The target is the acyl carrier protein of Lysobacter, or a domain of it: MSETTAYDTLVEVFRDELAIDPARVHPGASLIGELGFDSIAFAIGLVSIEEKLGVTLRQEELIVCKTVGDVARLIEQTRDRVAAAGPALPAASAVPAQ

The starting binder is a nanobody, numbered sequentially along its chain: EVQLVESGGGLVQPGRSLTLSCAASGSISSDEVAGWYRQAPGKQRELVAAISGDNTFYADSVKGRFTISRDNAKNSIYLQMNSLRPEDTALYYCARFDTRYGNRRYWGQGTQVTVSS

In silico complex, binder last:
Amino acid sequence: MSETTAYDTLVEVFRDELAIDPARVHPGASLIGELGFDSIAFAIGLVSIEEKLGVTLRQEELIVCKTVGDVARLIEQTRDRVAAAGPALPAASAVPAQ
Amino acid sequence: EVQLVESGGGLVQPGRSLTLSCAASGSISSDEVAGWYRQAPGKQRELVAAISGDNTFYADSVKGRFTISRDNAKNSIYLQMNSLRPEDTALYYCARFDTRYGNRRYWGQGTQVTVSS
């Protein structure tokens, strides 16, 4: 699983784009309660994630994330959804019935 | 085609004040996030302050010294910088964030602030 790669980029985004001390960032860290996320941070986060990772998240998806780990998982899930849709255009061939 | 034009930078002595202005060409909503970033030589560009509606954010290094504000009638945002320090020396950029029709960020060209004796 590439969660570590997405996570490393999130640490950079939080440091550079949101002015968050990287020492406070860990997978269990609460976005609102520990890192102080508000509507401004979520909007900047959406833009920065798309710029750095090429992943388009919707605001309603991001605002329900509680921890940094939740955001990393959302990013990976969104990547997996896009990748599956692309190569699986003829879906019948992807499920050989036995 | 959004353009952002910063002004108000300059050379000042430590402890003095400056006000930066950023005028946008084209309509911006009061709910959209706008902000100021800065980049010192050899360092990464970092968020300084942001505003959305009545909500504001400040980096810890500038809290209590800098104030961001917005004038929607003039399509402008401002950064009041008080008690300036040599470490505030940087190129300051205005930014606007659009999350309604794609996740876009728009940058100005920057205005230089130099704090030196």

All structures and effects described here are predictions from a structural model and have not been verified by measurement.

The predicted effect of T99Y on affinity is detrimental. Thr99, in the binder's CDR3, rests against the target's helical Ala43 and Leu46, whereas the tyrosine design cannot be placed reliably on the target. The ring may be too large for this spot, and the starting design remains the baseline.

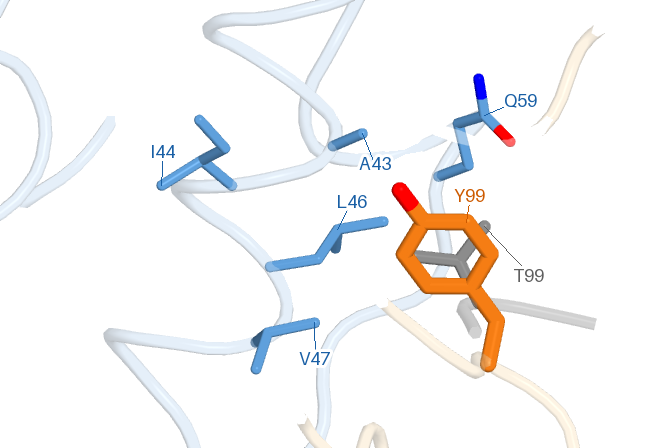
T99Y beside target Ala43, Leu46 and Gln59, with the old side chain gray, the new one orange and target residues blue. Dashes in these pictures mark polar contacts in a single prediction; a bond that most other predictions lack is treated as absent in the text.

Once S52T+F57V+F97W+N103G is introduced, the nanobody is predicted to become a far weaker binder. In the baseline, CDR2 residues Ser52 and Phe57 meet target Ile40, while in CDR3 Phe97 covers target Ile44 and Val47, and Asn103 hydrogen-bonds to target Glu50 and the Leu57 backbone. The design has no dependable binding mode, and no single mutation can be blamed.

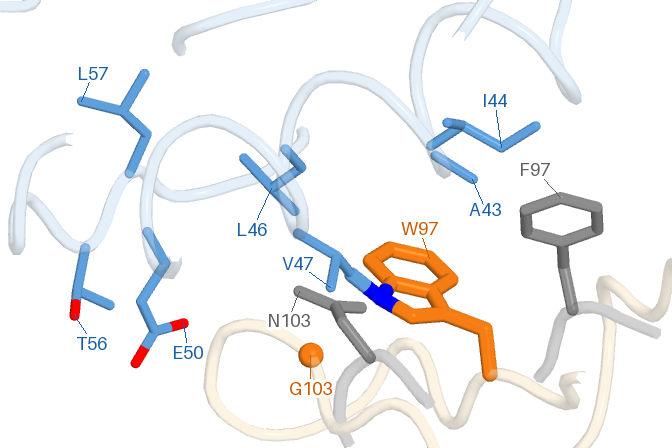
N103G and F97W with target Ile44, Val47, Glu50 and Leu57.

Where E32D+F97V+T99V+N103I is made, computed affinity is roughly preserved. Binder position 32, in CDR1, has no stable contact either way. In CDR3, Val97 meets target Ala43 and Val47, Val99 only grazes the surface, and Ile103 stays against target Leu46 and Val47 without the former hydrogen bonds. Binder Arg105 gains a hydrogen bond to target Ser48, so gains may offset losses. The baseline is unchanged.

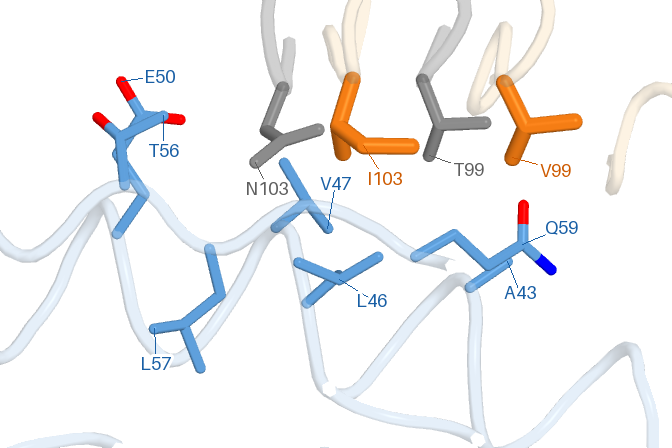
N103I and T99V with target Ala43, Leu46, Val47 and Gln59.

What V33F produces in the model is much weaker binding. Val33 of CDR1 nestles among target Ile40, Ala43 and Ile44, and with phenylalanine no reliable complex emerges. This hydrophobic patch probably lies too close to accommodate a ring.

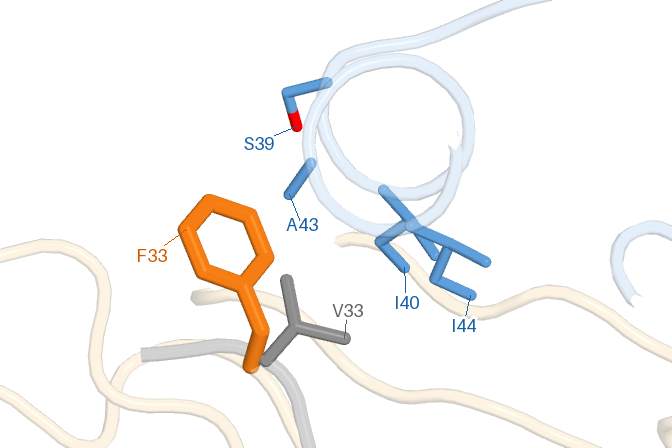
V33F laid onto the baseline pose, with target Ile40, Ala43 and Ile44.

Modeling suggests that, upon T56F+N103S+R104S+R105E, the binder loses much of its affinity. Binder Thr56 and Arg104 make only marginal contact in the baseline, but Asn103 supplies hydrogen bonds and Arg105 forms salt bridges with target Glu17 and Glu51. The design finds no settled orientation. Charge reversal beside these glutamates is a plausible cause, though it is not tested alone.

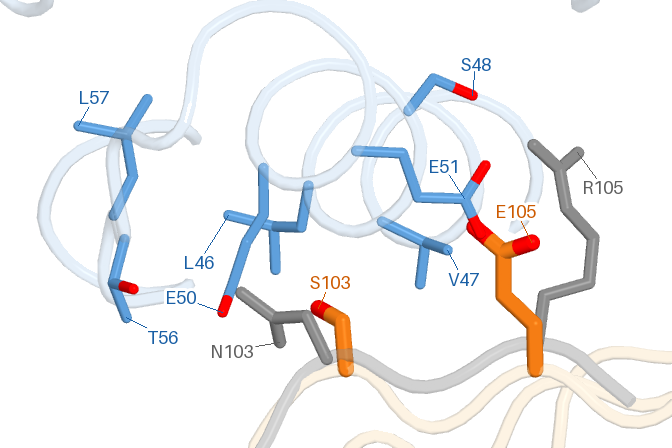
N103S and R105E laid onto the baseline pose, with target Val47, Glu50 and Glu51.

The expected effect of F57T on affinity is beneficial. The binder's Phe57 lies against target Ala19 and Ile40, whereas Thr57 just brushes target Asp38 and Ile40. Reduced contact does not itself explain the gain, although a polar side chain may be a better neighbor for the aspartate. This design becomes the baseline.

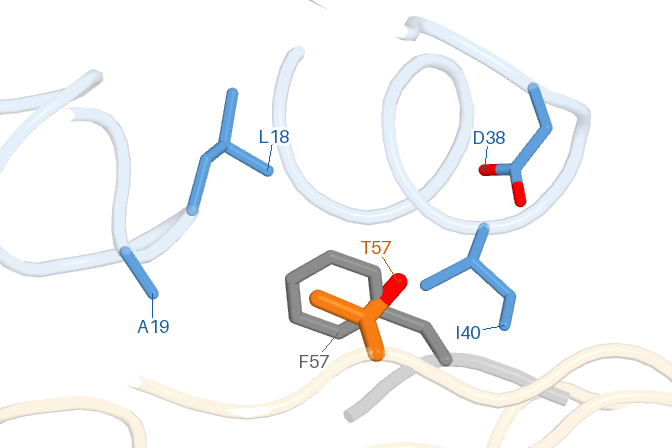
F57T with target Ala19, Asp38 and Ile40.

Once F97W is introduced, the nanobody becomes a weaker binder in the model. Its Trp97 contacts target Ile44 and Val47 as phenylalanine does, but binder Val33 loses target Ile44, and framework Tyr37 loses a hydrogen bond to the target's Glu17 backbone. The larger ring seems to disturb the surrounding fit.

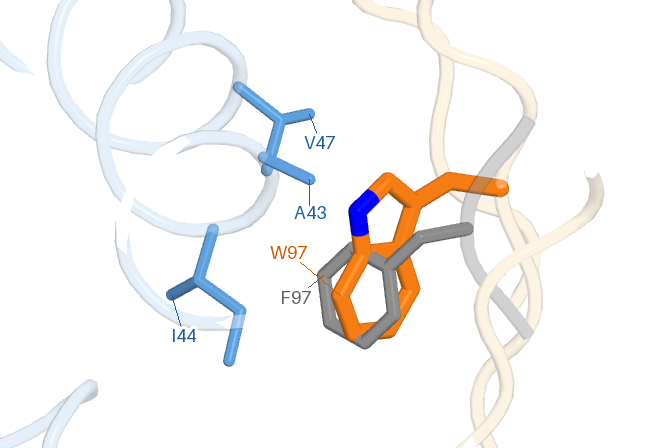
F97W with target Ala43, Ile44 and Val47.

Where N103W is made, predicted affinity slips. In the current baseline, binder Asn103 simply leans on target Leu46 and Val47. Tryptophan also reaches target Ala43 and Gln59, but the same contacts of binder Val33 and Tyr37 disappear as with F97W. Bulk here may add local contact at the expense of overall seating.

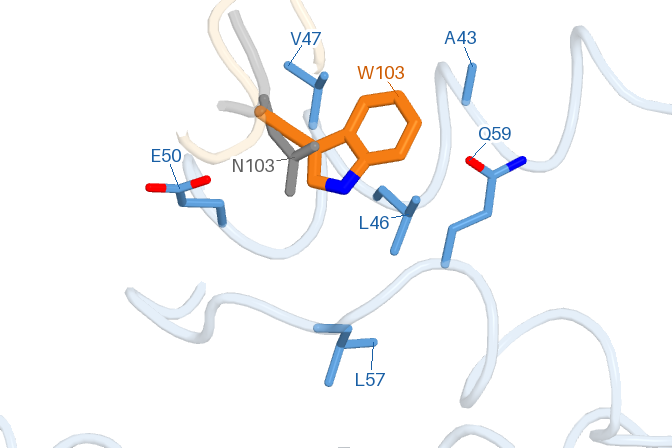
N103W with target Ala43, Leu46, Val47 and Gln59.

What N55V is expected to produce is essentially unaltered binding. Asn55 in CDR2 skims target Ser39 and Ile40, and valine settles more fully against that isoleucine. The added hydrophobic contact brings no evident benefit, and the mutation is not kept.

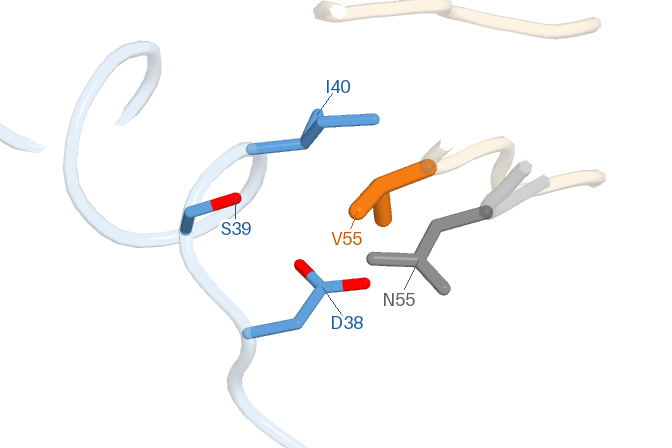
N55V with target Asp38, Ser39 and Ile40.

Modeling suggests that, upon N103L, the binder retains about the same affinity. Leucine keeps the contacts with target Leu46 and Val47 and extends to target Glu50 and Thr56. The site appears to tolerate a medium-sized hydrophobic residue without rewarding it, so the baseline stands.

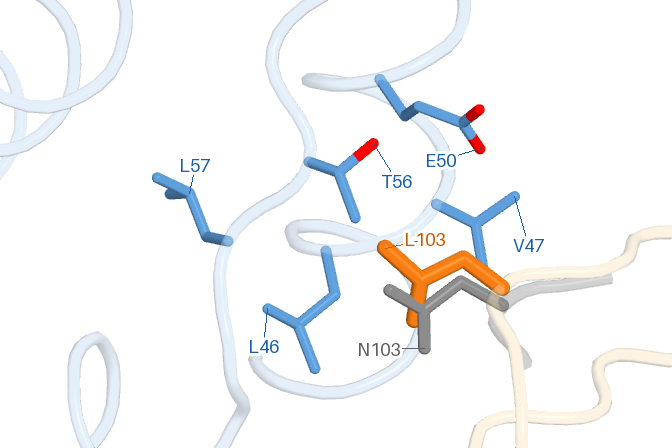
N103L with target Leu46, Val47, Glu50 and Thr56.

The computed effect of F97V on affinity is beneficial. Binder Val97 keeps target Val47 and trades target Ile44 for Ala43, although binder Tyr37 loses its hydrogen bond to the Glu17 backbone. Together with F97W, this suggests that a compact side chain fits better against the target helix. F97V joins F57T in the baseline.

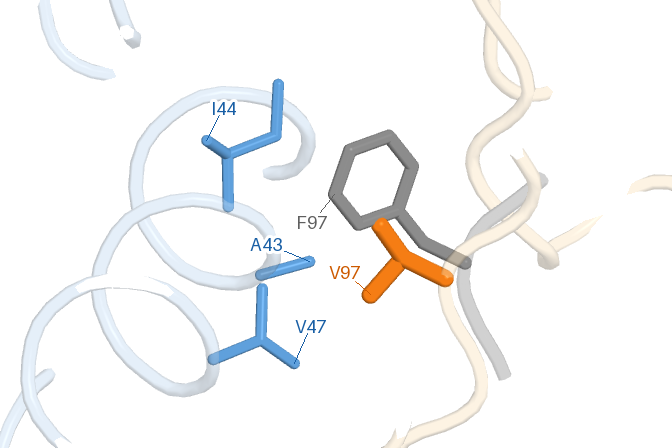
F97V with target Ala43, Ile44 and Val47.

Once T56D+Y58R+T99D+R105P is introduced, the nanobody is predicted to bind far more weakly. No trustworthy complex is obtained. Binder Thr56 and Tyr58 are peripheral in the baseline, but Asp99 would put a charge against the target's nonpolar Ala43 and Leu46. Proline also cannot replace the bonds from binder Arg105 to target Glu17, Glu51 and Ser48. Either CDR3 mutation could contribute, and neither is isolated.

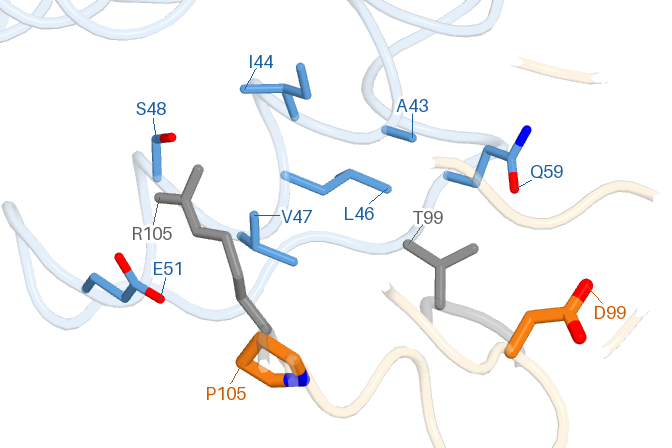
R105P and T99D laid onto the baseline pose, with target Ala43, Leu46, Ser48 and Glu51.

Where S29L+S52R+T57R+R100L is made, modeled affinity climbs. Binder Arg52 retains target Ile40 and adds packing and a hydrogen bond to the backbone at target Ser39. Binder Arg57 replaces threonine's glancing contacts with a salt bridge to target Asp38, hydrogen bonds to the target's Leu18 and Gly36 backbones, and packing against Ile40. Binder positions 29 and 100 make no lasting contact before or after, so the arginines are the likelier, though unproven, source of the gain. All four mutations enter the baseline.

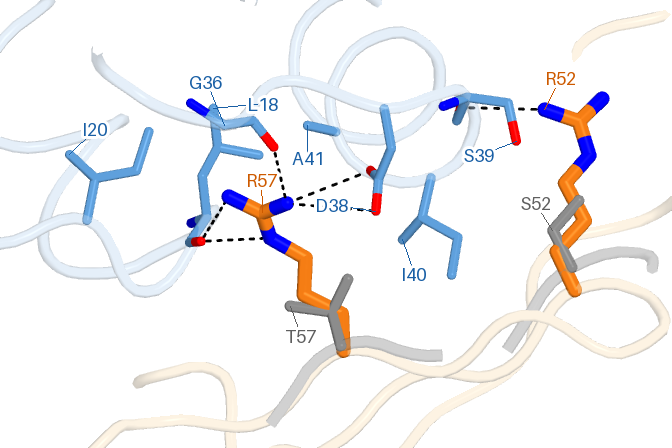
T57R and S52R with target Leu18, Gly36, Asp38, Ser39 and Ile40.

What N103I produces in the model is little change in binding. Isoleucine adds target Val47 to the existing Leu46 contact, while binder Thr99 loses target Ala43. The exchange appears even, and the baseline keeps Asn103.

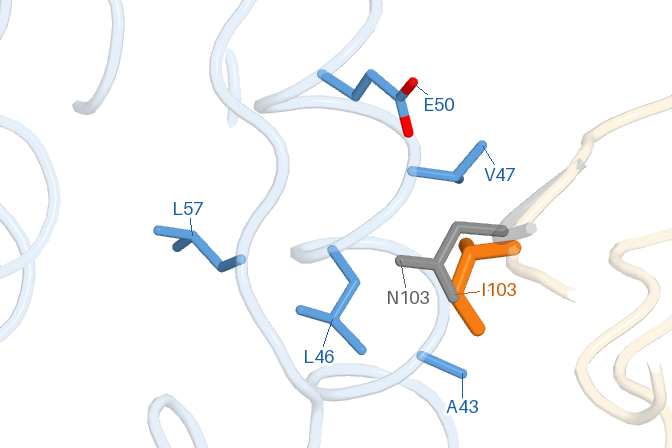
N103I with target Ala43, Leu46 and Val47.

Modeling suggests that, upon L29Y+R52L+R57K+N103L, the binder loses affinity. Its Tyr29 makes no stable contact, its Leu103 adds target Val47, and its Thr99 loses target Ala43. Binder Leu52 and Lys57 still touch target Ile40, but the arginines' hydrogen bonds and salt bridge are gone. Because N103L alone is neutral in an earlier baseline, these polar losses are the probable cause. Lysine's charge apparently does not substitute for arginine's reach and multiple hydrogen-bond donors.

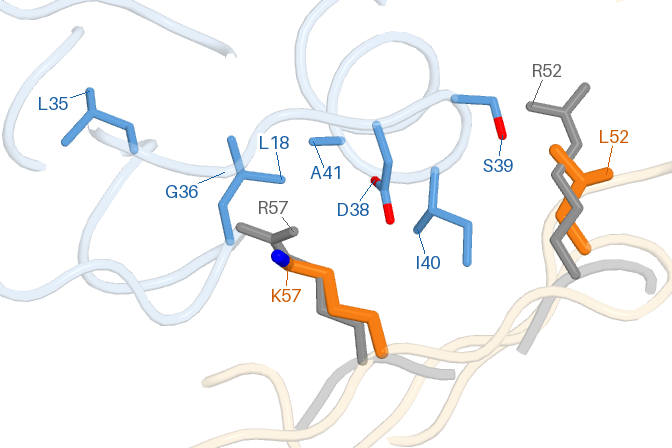
R57K and R52L with target Leu18, Gly36, Asp38, Ser39 and Ile40.

For N55D+Y58N+V97I+N103D, no appreciable effect on affinity is expected. Binder Ile97 adds target Ala43 and Ile44 to its Val47 contact. Among the other binder residues, Asp55 and Asp103 only skim the target, Asn58 has no stable contact, and Arg52 and Thr99 lose packing against target Ser39 and Ala43, respectively. These changes may cancel, and none is carried forward.

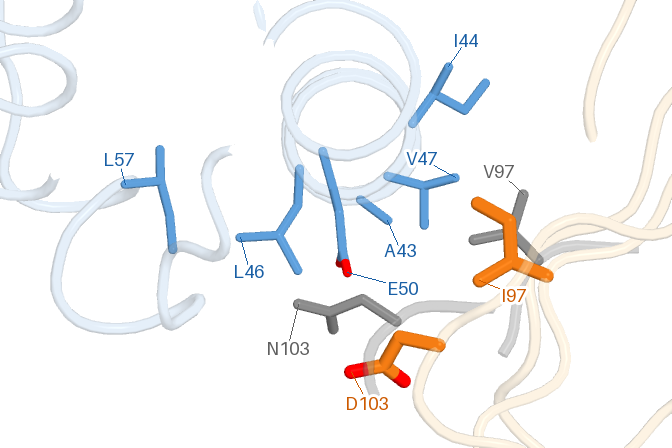
V97I and N103D with target Ala43, Ile44, Leu46 and Val47.

The best design overall, predicted to bind far better than the start, carries S29L+S52R+F57R+F97V+R100L: EVQLVESGGGLVQPGRSLTLSCAASGSILSDEVAGWYRQAPGKQRELVAAIRGDNTRYADSVKGRFTISRDNAKNSIYLQMNSLRPEDTALYYCARVDTLYGNRRYWGQGTQVTVSS

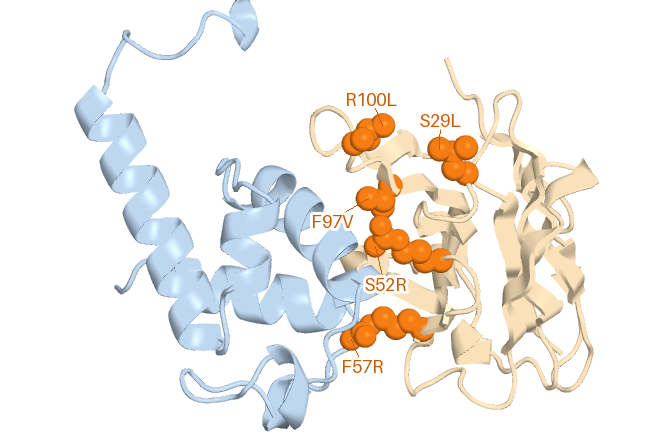
The whole final complex, with the target pale blue, the binder pale orange and side chains that differ from the start as orange spheres.

Against this target, the predictions favor compact side chains on the hydrophobic helical face from Ile40 to Val47, flanked by arginines that engage acidic residues and backbone groups. Binder Val33, Val97 and Thr99 cover that face, while framework Tyr37 and Leu47 rest on the target's Asp16 to Leu18 stretch. Binder Arg105 pairs with target Glu17 and Glu51, and binder Arg52 and Arg57 bond around target Asp38 and Ser39, although the evidence for each arginine comes from combined mutations. Binder position 103 accepts asparagine, leucine or isoleucine, and position 55 is also permissive. The predictions disfavor large aromatic residues at binder positions 33, 57, 97, 99 and 103, as well as designs that give up the interface arginines.